# Substitutions in a nanobody against an ACT domain-containing protein

The nanobody in this study covered a mostly helical surface of an ACT domain-containing protein from Sphingomonadales, where leucines and alanines lie among charged side chains and beside a short loop.

Target sequence: MSGGDRDLGRLLAALDPRLHSERYSFSGTSESTLGPDEFALVREDDGLCVIHPASDGEWARISLGVHSSLSAVGLTAALSQRLAEAGISANIVAALRHDHIFVPWDLREEALQLLTGLSAATR

Starting nanobody: QVQLQESGGGLVQAGGSLRLSCAASRSLEIVFYENWYRQPPGMQRELVATIFFMSRTKYADSVKGRFTISRDRARNTVYLQMNSLKPEDTGVYYCNAKVLDLEDFEDYDYWGQGTQVTVSS

Folding the sequences together gives this model.
Amino acid sequence: MSGGDRDLGRLLAALDPRLHSERYSFSGTSESTLGPDEFALVREDDGLCVIHPASDGEWARISLGVHSSLSAVGLTAALSQRLAEAGISANIVAALRHDHIFVPWDLREEALQLLTGLSAATR
Amino acid sequence: QVQLQESGGGLVQAGGSLRLSCAASRSLEIVFYENWYRQPPGMQRELVATIFFMSRTKYADSVKGRFTISRDRARNTVYLQMNSLKPEDTGVYYCNAKVLDLEDFEDYDYWGQGTQVTVSS
Repeated sequence: MSGGDRDLGRLLAALDPRLHSERYSFSGTSESTLGPDEFALVREDDGLCVIHPASDGEWARISLGVHSSLSAVGLTAALSQRLAEAGISANIVAALRHDHIFVPWDLREEALQLLTGLSAATR
Repeated sequence: QVQLQESGGGLVQAGGSLRLSCAASRSLEIVFYENWYRQPPGMQRELVATIFFMSRTKYADSVKGRFTISRDRARNTVYLQMNSLKPEDTGVYYCNAKVLDLEDFEDYDYWGQGTQVTVSS
């Protein structure tokens, strides 16, 4: 099993991907606090980055309903590898409780169907 | 253990058409991509066309507008429709698929044995 133990299989089987309706952008900002509709604020060495809904955004957000720990082995690799094999760029944000996947907006339905299919195949 | 079998090759005059088929030996649940490659005489194998999981397609520049890759899930078959053929399209055409194996949850590449296409001037 690629990435492969029983814990990974359980996480994949319970993946529960959900596609958000909004477009997203990654932007620079001078704001040091996260706004109520913004997804994340990341401090990089050369400035603050905000991930946020944007009507002209290039990214779609898929959240994984499954709870995963930051120390879980193999989930990110299994998902990103298979998205890449299907020709889909993915930016994965592993948060405390859930992972969030940003894919090109035009590929969002294909990405959702792939993740759903992977989850169904493991059950 | 999937076998891919190409068919539909042959000799054709320039300007003509051929339709290649790539039949899988059994139904496949998750196929990340299926490709057609070709190997011209004395040259390395080159990618010609790709069809992805949800049937989005990509083509080599040299065949855009002339070739069409398509999929028939009921027949477990992928096709390459080749129109307006040129002598430089001559070569052995191979199909290839990257597939999730449900038994071990591993991804495997499968290759066909190839079918000869010869385009005469």

All structures, and all judgments of whether a substitution strengthened, weakened or preserved binding, were computed rather than measured. Numbering is sequential along each chain and follows no antibody scheme.

In the starting model, the nanobody's CDR1 placed Phe32 against target Arg82, Glu85, Leu114 and Leu118. CDR2 covered the target around Ala86, Glu110 and Gln113, while CDR3 reached target Leu12, Arg82 and Ala121. Each design was made from, and compared with, the best one so far, called the parent. Substitutions always refer to the nanobody.

## Design 1: F32P, L102P and D107S

Combining F32P in CDR1 with L102P and D107S in CDR3 had a strongly negative predicted effect. Pro32 touched target Glu85 and Ala86 but lacked the phenyl ring's reach to Arg82, Leu114 and Leu118. Pro102 only grazed target Ala121, and Ser107 replaced a salt bridge to target Arg82 with hydrogen bonds. Any of these changes could have contributed, and none was kept.

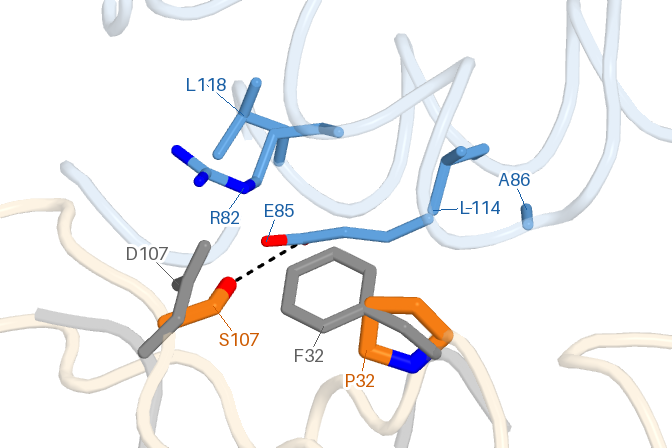
F32P and D107S near target Arg82, Glu85 and Leu114, with old side chains gray, new ones orange and target residues blue. Only one of the repeated predictions is pictured each time, with dashes for its possible hydrogen bonds; the discussion ignores those that don't recur across predictions.

## Design 2: L100F

The CDR3 substitution L100F was predicted to be roughly neutral. Leu100 had scarcely reached the target, whereas Phe100 packed against its Leu12, Arg82 and Leu118. However, nanobody Ile30 and Phe32 lost target Leu118, and nanobody Phe105 lost target Leu12, suggesting that the ring mostly redistributed packing. The parent was retained.

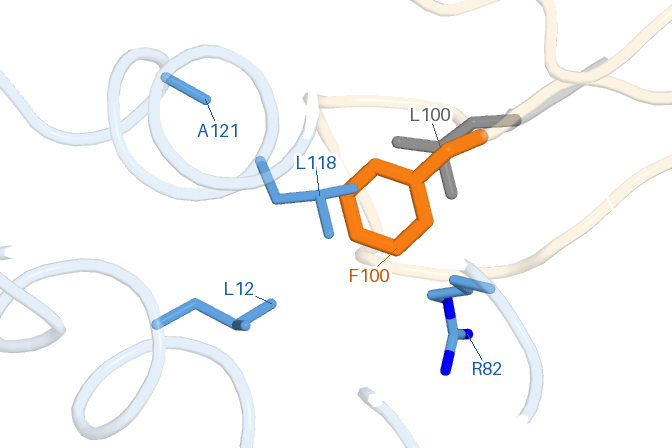
L100F beside target Leu12, Arg82, Leu118 and Ala121.

## Design 3: F53Q

F53Q, in CDR2, was predicted to destabilize the complex greatly. Phe53 had rested on target Gln113 and Leu114, and a flexible, polar glutamine probably covered that patch poorly. The variant could not be placed reliably on the target, so its contacts were unknown.

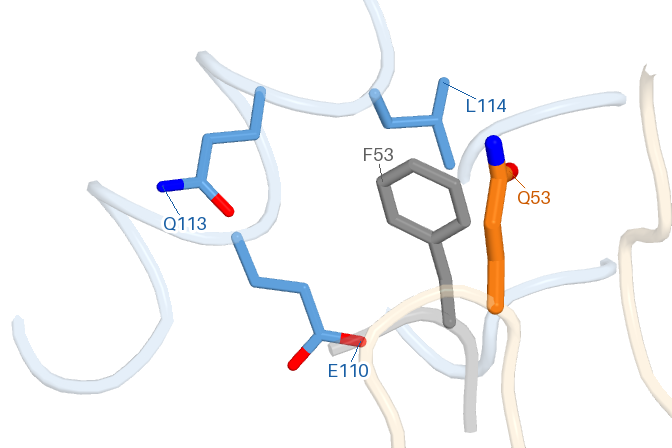
F53Q with target Glu110, Gln113 and Leu114.

## Design 4: D107N

The predicted effect of D107N in CDR3 was negative. Asp107 had formed a salt bridge with target Arg82, while the similarly shaped but neutral asparagine offered only a hydrogen bond. Removing the charge also ended an unfavorable approach to target Glu85, but the salt bridge apparently mattered more.

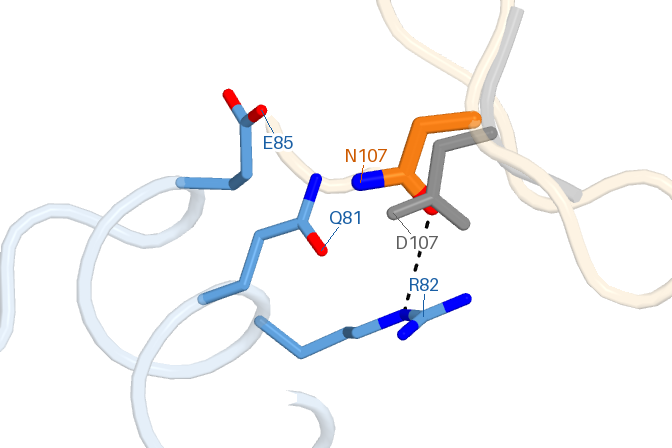
D107N near target Gln81, Arg82 and Glu85.

## Design 5: M54T

With M54T in CDR2, a large destabilization was predicted. Met54 had lain against target Glu110 and Gln113, whereas Thr54 met target Ile88 and Leu107, and neighboring nanobody Phe53 lost target Leu114. The short, branched side chain seems to have changed how the loop sat. The starting nanobody remained the parent.

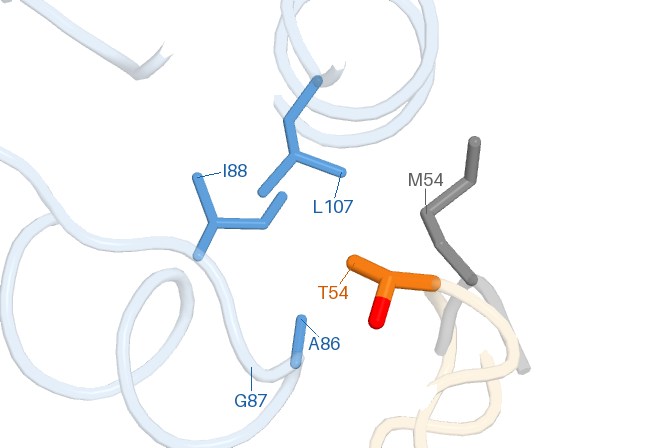
M54T near target Ala86, Gly87, Ile88 and Leu107, with the old binder laid onto the new pose.

## Design 6: L102V

The CDR3 substitution L102V was predicted to stabilize the complex. Leu102 had packed against target Ala121, which the smaller valine only brushed, so the contacts did not explain the gain. This design became the parent.

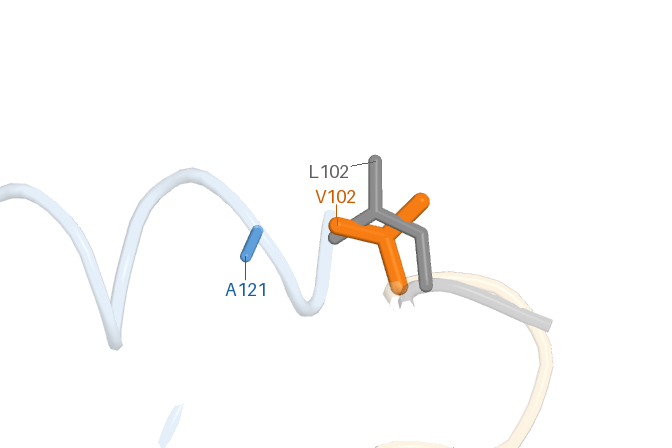
L102V beside target Ala121.

## Design 7: F105P, E106K and D107N

Together, F105P, E106K and D107N in CDR3 had a large negative predicted effect. Phe105 had packed against target Leu12, Arg82 and Thr122, Glu106 had skimmed that arginine, and Asp107 had paired with its charge. None of the replacements held a steady contact. Losing both the ring and the acidic groups plausibly released this segment, although their shares could not be separated.

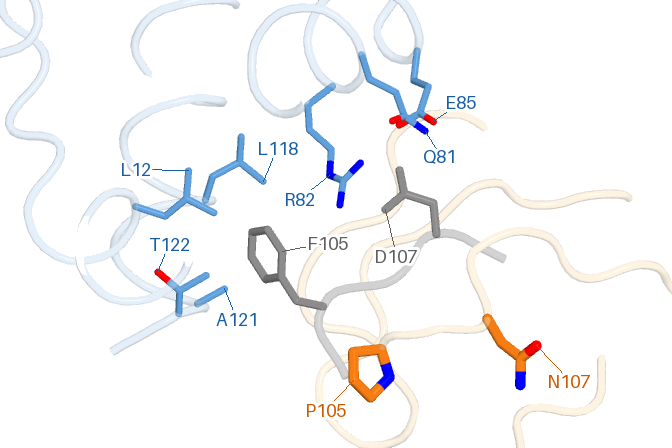
F105P and D107N with target Leu12, Arg82, Glu85 and Thr122.

## Design 8: Y33R, F53Y and M54L

Combining Y33R in CDR1 with F53Y and M54L in CDR2 had a positive predicted effect. Tyr33 had hardly touched target Glu85, but Arg33 hydrogen-bonded to the backbone of target Ala84 and Glu85. Tyr53 and Leu54 preserved their predecessors' packing and each gained a backbone hydrogen bond to target Glu110, against which Tyr53 now also packed.

Arginine's long reach and the retained bulk in CDR2 may both have helped, but no substitution was tested alone. All three joined Val102 in the new parent.

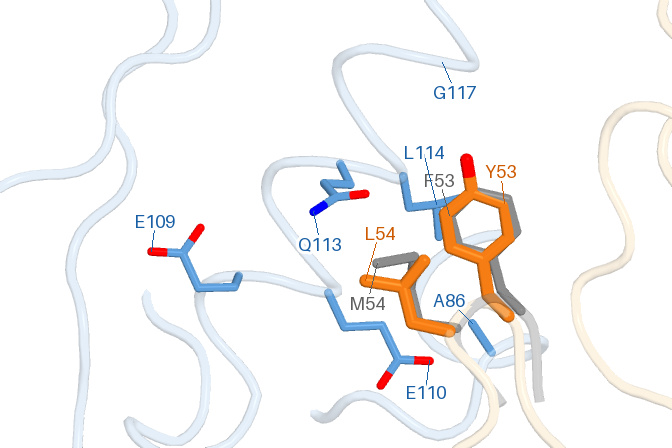
F53Y and M54L against target Glu110, Gln113 and Leu114.

## Design 9: F32K

F32K in CDR1 was predicted to be strongly destabilizing. The parent's Phe32 lay among target Arg82, Glu85, Ala86 and Leu114. Lysine might pair with the glutamate, but would also bring positive charge near the arginine and onto nonpolar surface. This explanation remained tentative because no dependable pose emerged.

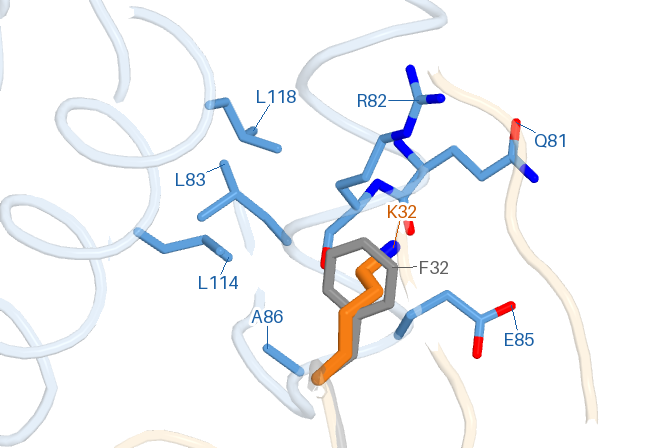
F32K among target Arg82, Glu85, Ala86 and Leu114, with the variant laid onto the parent's pose.

## Design 10: F32L, E106G and D107S

For F32L in CDR1 with E106G and D107S in CDR3, the predicted effect was negative. Leu32 kept most of the ring's contacts but lost target Ala86. Ser107 hydrogen-bonded to target Arg82 and Glu85 in place of the salt bridge, and position 106 made little contact before or after. Reduced packing and lost charge pairing were both plausible causes.

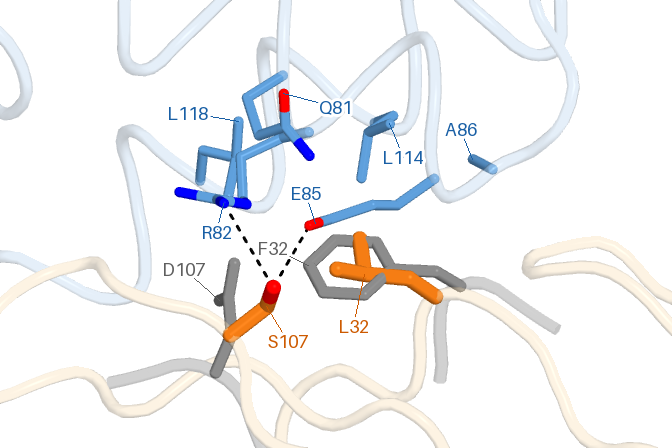
F32L and D107S near target Arg82, Glu85, Ala86 and Leu114.

## Design 11: F32L

On its own, F32L was predicted to destabilize the complex severely. Leu32 again reached target Arg82, Glu85 and Leu114 but missed Ala86. Elsewhere, nanobody Ile30, Tyr53 and Phe105 each lost some packing, which new CDR3 contacts evidently did not offset. Hydrophobicity alone thus seemed insufficient at position 32, where the broad, flat ring probably mattered.

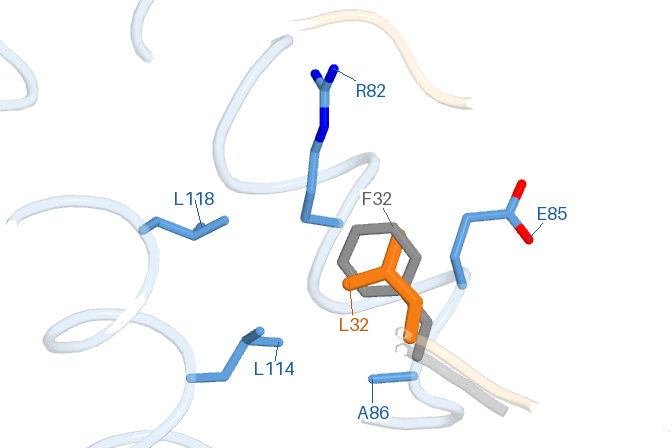
F32L with target Arg82, Glu85, Ala86 and Leu114.

## Design 12: F32L, L100F and E106G

Joining F32L to the CDR3 substitutions L100F and E106G gave a negative predicted effect. Leu32 once more missed target Ala86, Phe100 gained packing against target Arg82 and Leu118, and Gly106, like the glutamate before it, made no lasting contact. As in design 10, the penalty was smaller than for F32L alone, suggesting partial compensation. Both designs contained E106G, but its role was not isolated.

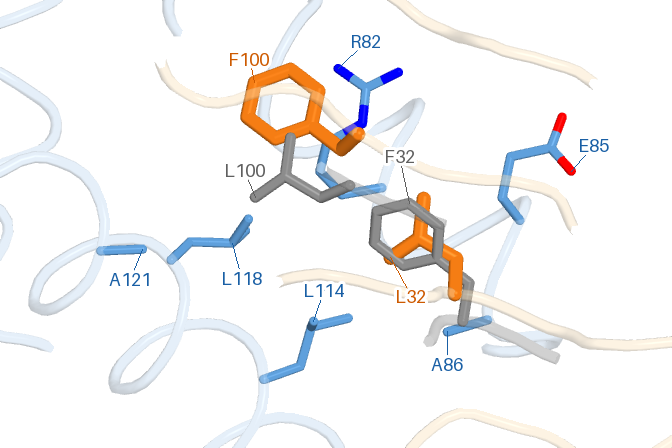
F32L and L100F near target Arg82, Ala86 and Leu118.

## Design 13: L54A

L54A in CDR2 had a strongly negative predicted effect. Alanine still touched target Glu110 but no longer reached Gln113, and nanobody residues 53 and 54 both lost their backbone hydrogen bonds to that glutamate. Together with M54T, this suggested that a longer nonpolar side chain was needed to seat the loop.

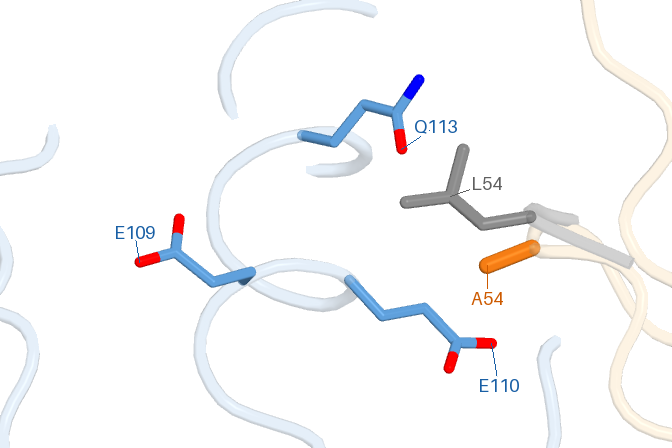
L54A beside target Glu109, Glu110 and Gln113.

## Design 14: F32M, R56Q and D107G

F32M, R56Q and D107G, one in each CDR, were predicted to destabilize the complex greatly. They removed the Phe32 ring and the charges that had linked Arg56 to target Glu110 and Asp107 to target Arg82. The resulting pose was too uncertain to interpret, and no single substitution could be blamed.

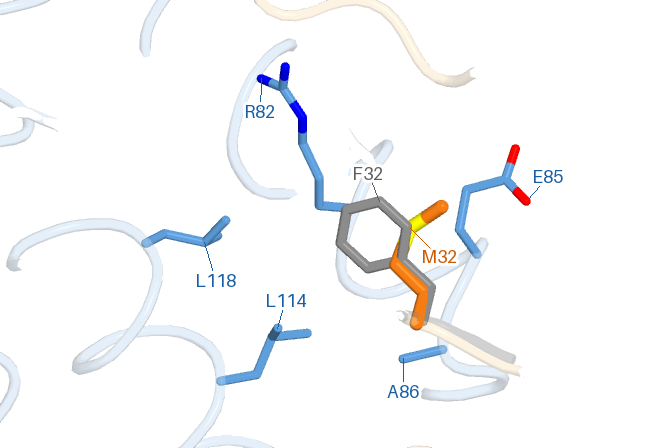
F32M near target Arg82, Glu85 and Leu114, with the variant laid onto the parent's pose.

## Design 15: F32V, R33Q and F52W

The predicted effect of F32V and R33Q in CDR1 with F52W in CDR2 was strongly negative. In the parent, Phe32 and Arg33 had engaged the target around Glu85, while Phe52 lay against target Ala86 and Gly87. Valine and glutamine may have been too short, or tryptophan too bulky, but there was no trustworthy pose to tell. The parent was kept.

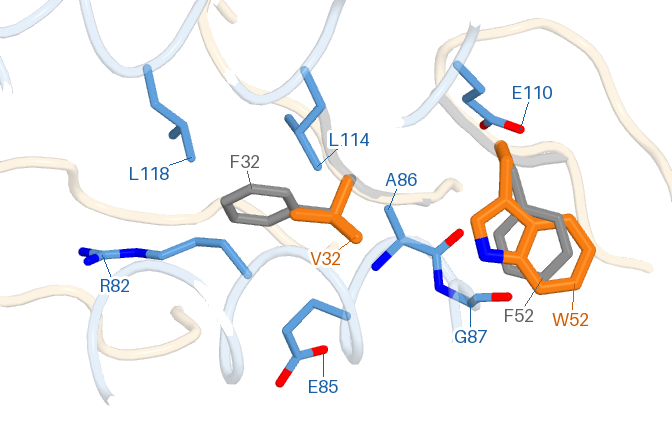
F32V and F52W near target Glu85, Ala86, Gly87 and Leu114, with the variant laid onto the parent's pose.

## The final design and the target's preferences

Design 8, carrying Y33R, F53Y, M54L and L102V, was the best overall. Its interface was modelled with confidence, and its complex was predicted to be far more stable than the starting one.

Final nanobody: QVQLQESGGGLVQAGGSLRLSCAASRSLEIVFRENWYRQPPGMQRELVATIFYLSRTKYADSVKGRFTISRDRARNTVYLQMNSLKPEDTGVYYCNAKVLDVEDFEDYDYWGQGTQVTVSS

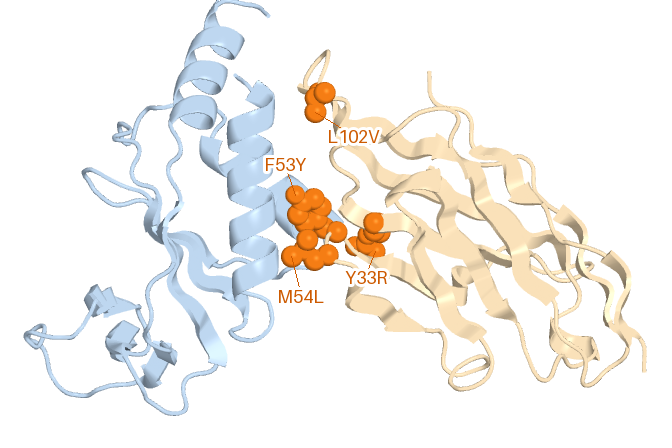
The final complex, with the target pale blue, the nanobody pale orange and side chains that differ from the start as orange spheres.

The predictions favor phenylalanine at nanobody position 32, against target Arg82, Glu85, Ala86 and Leu114. In CDR2, they favor an aromatic residue at 53 over target Gln113 and Leu114, and leucine or methionine at 54 against target Glu110 and Gln113. In CDR3, they favor aspartate at 107 to pair with target Arg82 and, for unclear reasons, valine over leucine at 102.

The modelled interface also rests on nanobody Arg33 bonding to the target backbone, Arg56 pairing with target Glu110, and packing by Phe52 and Phe105, although these positions were changed only in combinations. Extra bulk at 100 offers no clear gain. The changes to avoid are replacing the ring at 32 or 53 with a nonaromatic side chain, shortening residue 54, and neutralizing residue 107.